# Fitting a minibinder to an arginine-rich surface of a YiiD domain

The surface covered by the binder is part helix and part β-strand, with several arginines and histidines exposed. It belongs to the YiiD C-terminal domain-containing protein of *Stutzerimonas urumqiensis*.

Target sequence: MTAELDFLQQTLHQDIPLTRAMGLTVTEWDGRRLCLELPLEPNINHQLSMFGGSLYSGAVLAGWGWLTLRLGAAELDDCHVVIQHAEVSYPRPADGTARALCEGPSDEQWSRFEQTLRRRGRARLALRTWVLNPANEEAVRFDGHFVVQRDDA

Starting sequence of the 90-residue minibinder: SGWKERVVVLYVKSDDKERVEKVADKIIDEVEEKSPEYIQFNADIENVSDDIVKVEIYYWDNPEQKEYVKEVVERLKEEFDEVVVEEVEN

The predicted pose of the binder on its target:
């Protein structure tokens, strides 16, 4: 577990206490790709598959977490991140532990976002995330539009 | 759907990038303040020559965003004497 994984895990559980009850964990970060895990048991519905709200939470938090880590790496950790718009679909059920993934935008999209954020104190970014079931099928397809604002902007 | 990124490009005749930047950011701030909270524009400003400043304004391709970005463009054209506008597909 790297320092970034520990930091994000603690941040999620402290700032979003519901993530503790969901059993949400941060499992992978390589500087580009983030993976979160959601166990089935605390997120199970009466049909023995994962509750759609937990799937959504995994999807949005993969994007939120990705931004949190990248802003930290860019020394822009004085920002807050909110989701303002999302488009979501649920192609397959999740019948076990789910993995929520974010790989971020292109380097060009990141550079333009970062320049705006540094100059104007706020910027926005579209992120795609996925949630995979144990068979590596897409339980969620997610397109999120995030707004980032520096704390004194 | 309407959440695809588009850009409008303005070429402003000016040798004062800092002034163009301050005016553009002020206009964007004012338009954003009167718009729904989810309307946010990324913008890049750079010299392309000694006397031409390029302003790129990024927006989501839907009717509401287009209305507000149009206001930003119109106000920039009112503030500067010579502006050429180019719509570019993303």

The target's helix contributes Arg112, Thr116, Arg119 and Arg120, while its strands present His85, Arg122, Arg124, His145 and Val147. Every substitution is made in the binder and compared with the parent sequence, the best design up to that point. All structures and changes in binding are predicted, not measured.

## 1. Y58I

Y58I is a predicted loss for binding, and the parent sequence stays. Tyr58, on the binder's third strand, lies against the target's Arg112 and hydrogen-bonds to it, while its backbone bonds to Arg124. With isoleucine, the complex cannot be modelled reliably. A plausible cause is that the short aliphatic side chain offers arginine neither an aromatic face nor a hydroxyl.

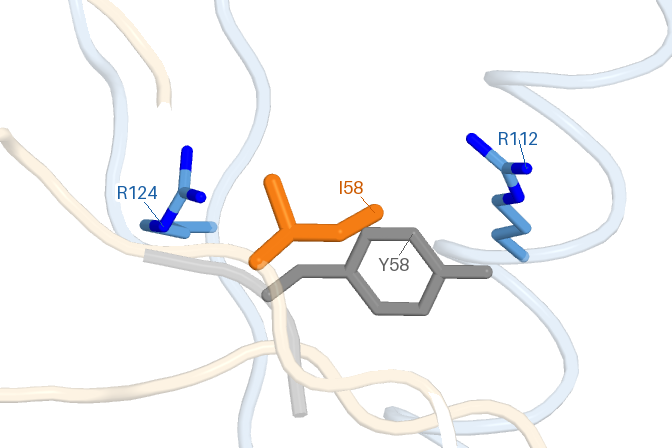
Y58I beside Arg112 and Arg124, with the old side chain in gray, the new one in orange and target residues in blue. Throughout, dashed lines are the polar contacts of just the one model drawn; some don't hold up in repeat predictions, and the text doesn't count them.

## 2. E32I

The E32I variant is expected to bind the target about as well as the parent sequence, and is not adopted. Glu32, in the binder's first helix, forms salt bridges with the target's Arg120 and Arg122. Isoleucine instead rests against Arg120 and makes a backbone hydrogen bond to Arg122, while some neighboring contacts with Arg119 and Arg120 lapse. Nonpolar contact may compensate for the missing charge.

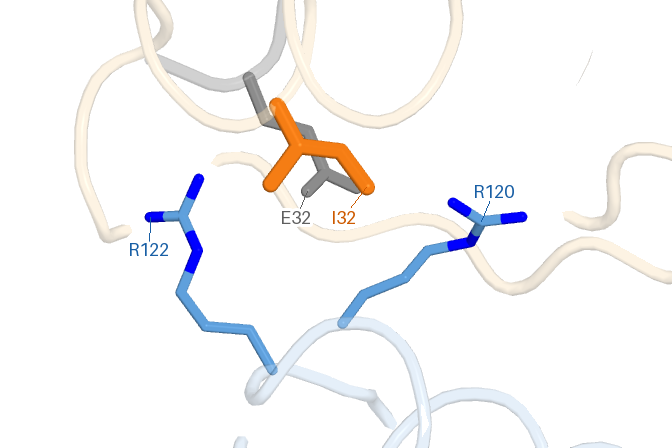
E32I with Arg120 and Arg122, the old binder superimposed on the new pose.

## 3. E37H

For E37H, the predicted effect on binding is neutral. Neither glutamate nor histidine at this binder loop position makes lasting contact with the target, so there is little to gain or lose. Glu37 stays.

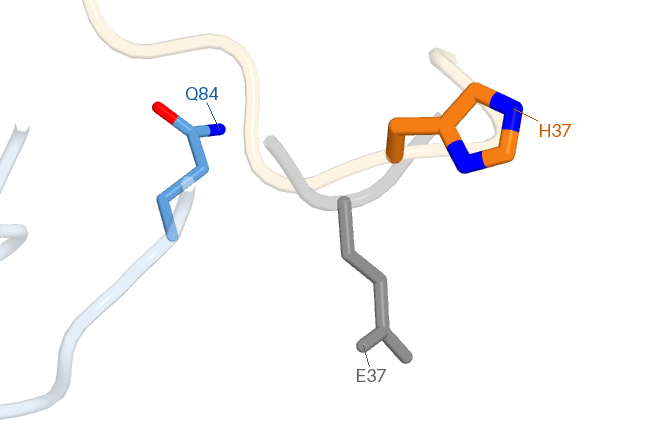
E37H and the target's Gln84.

## 4. E32W

Between the parent sequence and the E32W variant, the better predicted binder is the parent, by a wide margin. Tryptophan removes the carboxylate that pairs with the target's Arg120 and Arg122, and no dependable binding mode emerges. Since isoleucine is tolerated here, lost charge alone is an unlikely explanation. The bulky indole probably does not fit.

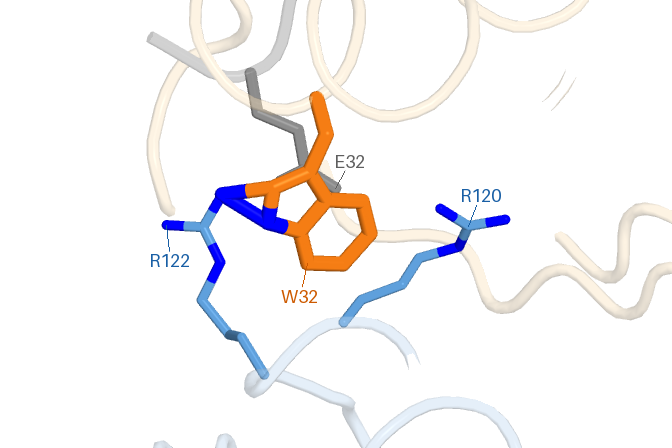
E32W beside Arg120 and Arg122.

## 5. N42G

N42G can be regarded as neutral for predicted binding, and is set aside. Asn42, on the binder's second strand, nestles against the target's Thr116 and Arg124 and hydrogen-bonds to the Arg124 backbone. Glycine only grazes these residues, although the binder's Asp25 gains a backbone hydrogen bond to Arg120. Even a well-connected side chain can apparently be dispensable.

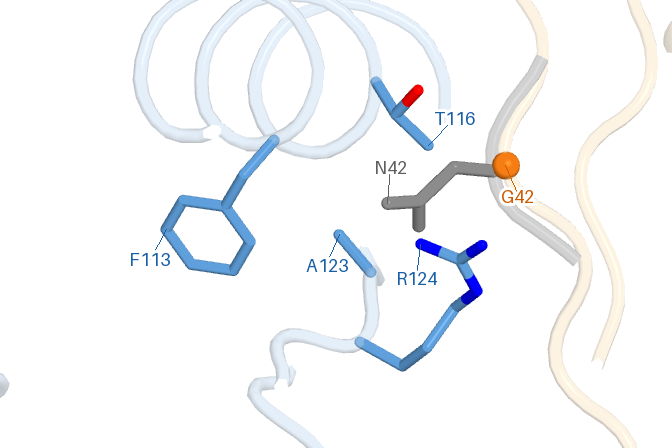
N42G with Phe113, Thr116, Ala123 and Arg124.

## 6. D29H

Introduced into the binder, D29H leaves predicted affinity about the same. Asp29, in the first helix, forms a salt bridge with the target's Arg120, whereas histidine hydrogen-bonds to Arg122. The binder's Asp25 also loses its bridge to Arg120, but Glu33 gains one to Arg122. The polar network seems able to rearrange at little cost, and the parent sequence is retained.

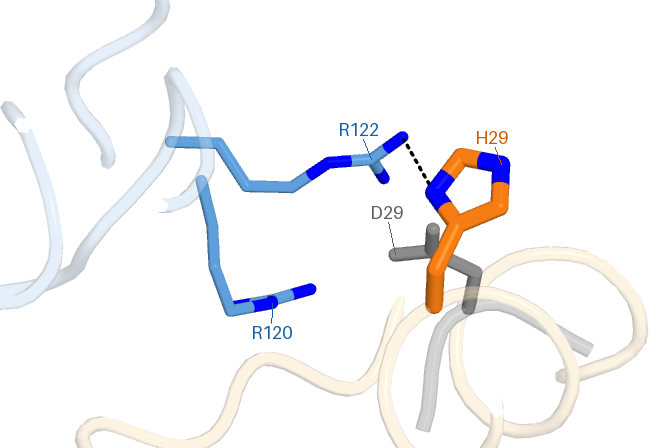
D29H beside Arg120 and Arg122.

## 7. W60E

W60E is predicted to be binding-neutral, and is not carried forward. Trp60, on the binder's third strand, covers the target's Arg124, Ala126 and His145. Glutamate still leans on Arg124 and hydrogen-bonds to His145. The binder's Trp3 picks up Ala126 and Asp143, and Ile45 meets Arg119, while Trp3 loses its hydrogen bond to His85 and Asn42 and Tyr58 loosen their hold on Arg124. These exchanges appear to balance.

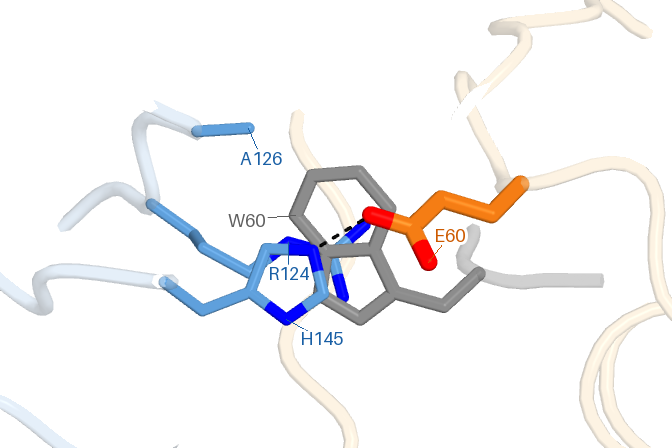
W60E with Arg124, Ala126 and His145.

## 8. W60R

The W60R variant is expected to bind far less tightly than the parent sequence, and is discarded. The modelled complex is too uncertain to assign contacts. Because both tryptophan and glutamate suit this position, charge is the likely problem: the substitution puts a cation where the target presents Arg124.

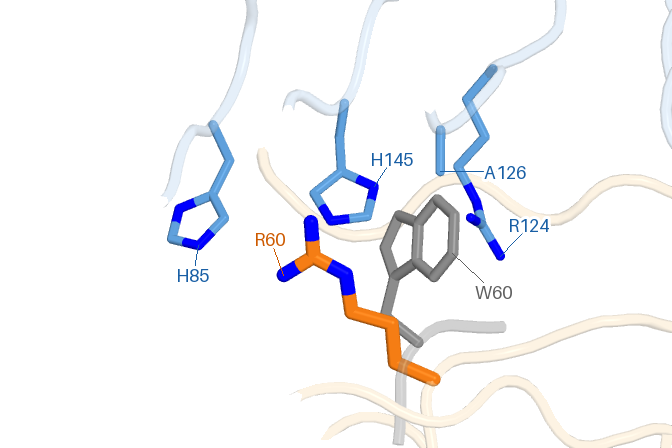
W60R with His85, Arg124, Ala126 and His145.

## 9. W3Y

For W3Y, the predicted verdict is neutral, so Trp3 stays. In the binder's N-terminal loop, tryptophan lies against the target's His85 and His145 and hydrogen-bonds to His85. Tyrosine does the same. A backbone bond to His145 disappears, and the binder's Ile45 gains contact with Arg119. Either aromatic ring, each carrying a hydrogen-bond donor, seems adequate.

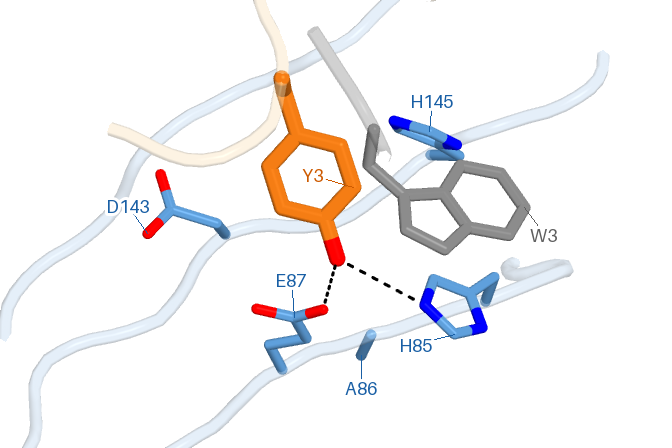
W3Y with His85, Ala86, Glu87, Asp143 and His145.

## 10. E37S

Of the parent sequence and the E37S variant, neither is predicted to be the better binder, and the parent stands. Serine, like glutamate and histidine, finds no persistent partner on the target. This loop position appears largely indifferent to its side chain.

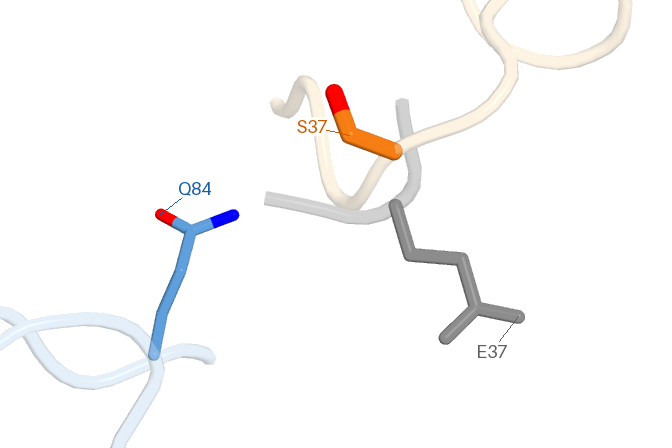
E37S and the target's Gln84.

## 11. Q40I

Q40I represents a large upgrade to predicted binding. Gln40, in the loop before the binder's second strand, sits against the target's Arg122, Arg124 and Val147, with a backbone hydrogen bond to Arg124. Isoleucine preserves all of this and also reaches Ala123, although the binder's Asp25 loses its salt bridge to Arg120.

Alanine, valine and the aliphatic stems of arginines can form a nonpolar patch even on a charged surface. Isoleucine probably fills it better than a polar amide does. This variant becomes the parent sequence.

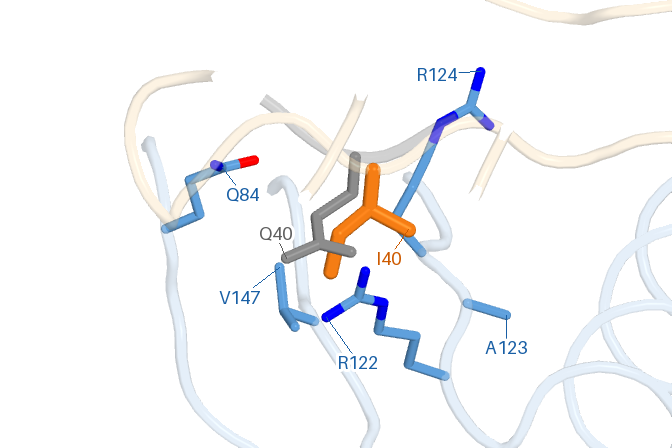
Q40I with Gln84, Arg122, Ala123, Arg124 and Val147.

## 12. Y59E

With Y59E in the binder, predicted affinity is severely compromised, and Tyr59 is kept. Both side chains at this third-strand position merely brush the target's Arg124. Elsewhere, the binder's Ser1 and Trp3 lose hydrogen bonds to Glu87, His85 and His145, while Trp3 gains contact with Glu87, and Glu21 and Asp25 gain salt bridges to Arg119 and Arg120. Direct contacts do not explain so large a loss; Tyr59 may support the binder's own fold.

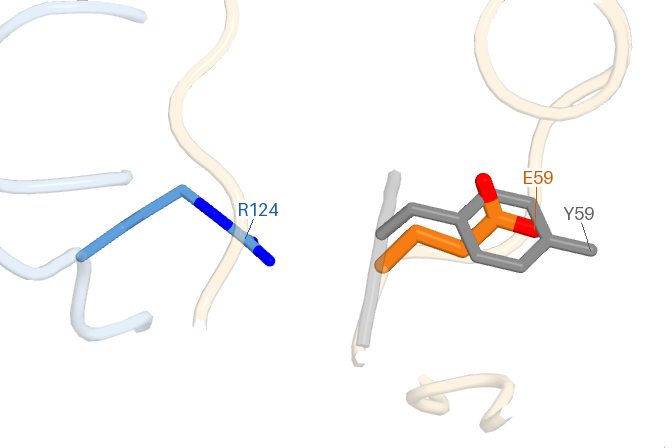
Y59E and the target's Arg124.

## 13. I28W

I28W is a large predicted loss for binding, and is dropped. Ile28, in the binder's first helix, rests on the target's Arg120. Tryptophan does too, but the binder's Glu21 no longer lies against Arg119. That small change hardly accounts for the outcome. The indole may be too large for the space between the binder's helix and the target.

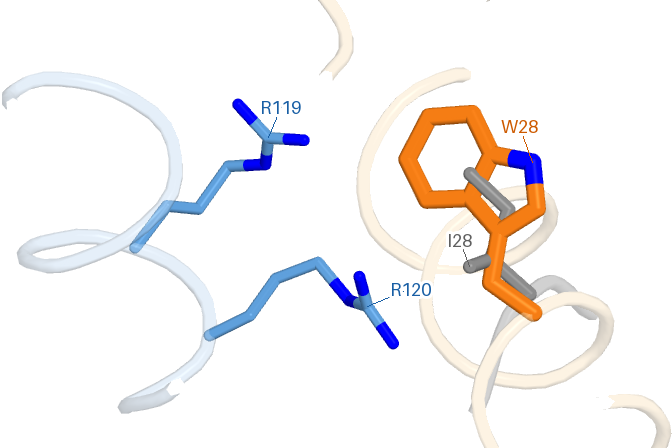
I28W beside Arg119 and Arg120.

## 14. E5G

The E5G variant should, by prediction, bind less tightly than the parent sequence, so Glu5 stays. From the binder's first strand, the glutamate now forms salt bridges with the target's Arg112 and Arg124. Glycine makes no sustained contact. The lost charge pairing is the likely cost, although glycine also tends to destabilize strands.

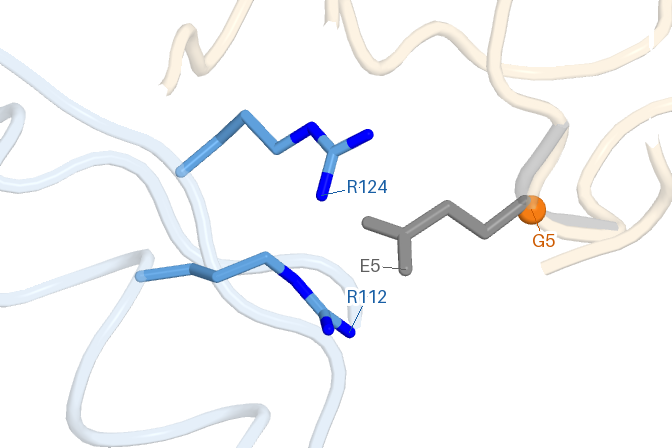
E5G with Arg112 and Arg124.

## 15. I39L

For I39L, the predicted verdict is unfavorable, and Ile39 is retained. Isoleucine and leucine at this binder loop position both make only glancing contact with the target's Gln84, so the contacts offer no explanation. The altered branching might disturb the loop that positions Ile40.

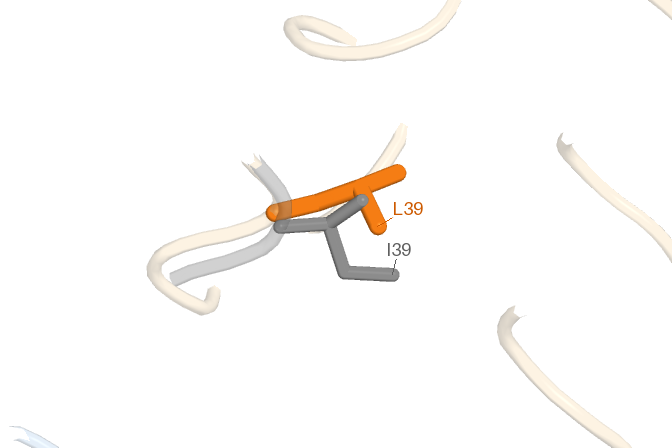
I39L, with no target residue close enough to be drawn.

## 16. F41E

Between the parent sequence and the F41E variant, the parent is by far the better predicted binder. Phe41, in the same binder loop, makes a backbone hydrogen bond to the target's Arg120. Glutamate instead lies against Arg124 and pairs with it backbone to backbone.

The binder's Ile39 also bonds to Arg124, and Asp25 regains its bridge to Arg120. However, Glu5 loses its bridge to Arg124, Ile40 leaves Arg122, and Trp3 loses its backbone bond to His145. This broad rearrangement suggests that the phenyl ring holds the loop in shape.

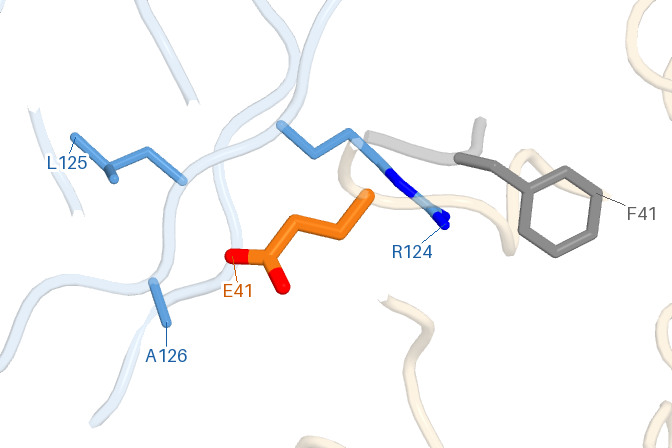
F41E with Arg124, Leu125 and Ala126.

## 17. I28L

I28L counts as an upgrade to predicted binding, and joins Q40I in the parent sequence. Leucine rests on the target's Arg120 just as isoleucine does, so the contacts do not reveal why. Leucine generally favors helices more than β-branched isoleucine, and it may fit the arginine stem better without the bulk of tryptophan.

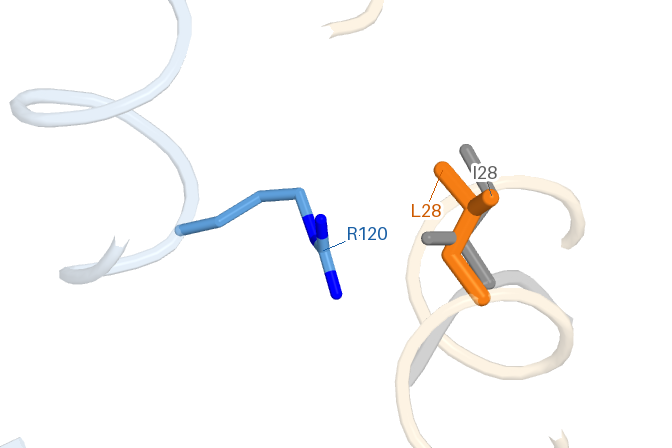
I28L beside Arg120.

## 18. D44L

Introduced into the binder, D44L improves predicted affinity and is adopted. Asp44, on the second strand, touches the target's Arg112 without forming a salt bridge. Leucine keeps that contact and extends to Gln115. The binder's Ile45 also settles against Arg119, while Trp3 loses contact with Gln84. A nonpolar side chain probably suits these long target side chains better than an unpaired carboxylate does.

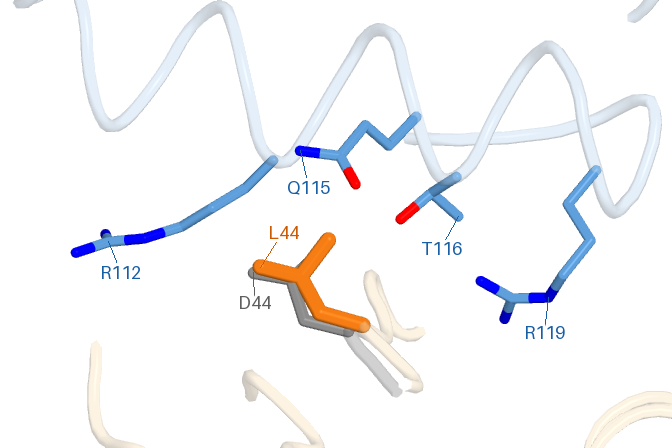
D44L with Arg112, Gln115, Thr116 and Arg119.

## What the target asks of a binder

The best design overall is I28L/Q40I/D44L. Its interface is modelled with confidence, and it is predicted to bind far better than the starting design.

Final sequence: SGWKERVVVLYVKSDDKERVEKVADKILDEVEEKSPEYIIFNALIENVSDDIVKVEIYYWDNPEQKEYVKEVVERLKEEFDEVVVEEVEN

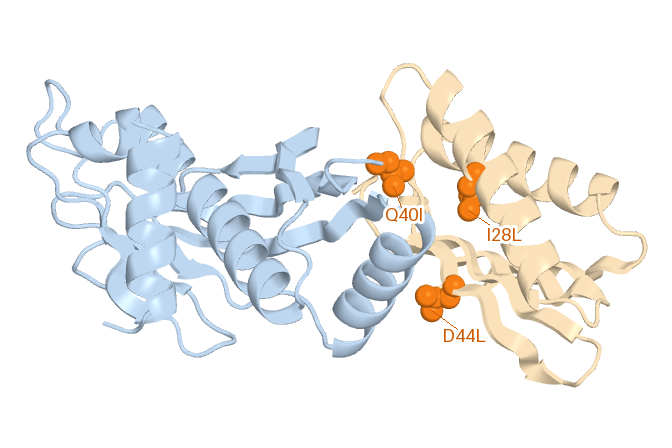
The final complex, with the target in pale blue, the binder in pale orange and the substituted side chains as orange spheres.

The predictions favor medium-sized aliphatic side chains against the target's arginine stems and their neighbors. Binder position 40 gives the largest gain, with isoleucine on Arg122, Ala123, Arg124 and Val147. Leucine is favored at 28, against Arg120, and at 44, against Arg112 and Gln115.

They also favor keeping the binder's Glu5 to pair with Arg112 and Arg124, and Tyr58 to meet Arg112. Ile39, Phe41 and Tyr59 are worth preserving despite their limited side-chain contact with the target. Position 3 accepts tryptophan or tyrosine against His85 and His145, and positions 29, 37 and 42 tolerate the substitutions tried.

The changes most strongly disfavored in the predictions are tryptophan at 28 or 32, arginine at 60, and glutamate in place of the aromatic rings at 41 or 59. On this positively charged surface, adding an acid is no assurance of better predicted binding, and the gains come from well-fitted nonpolar side chains.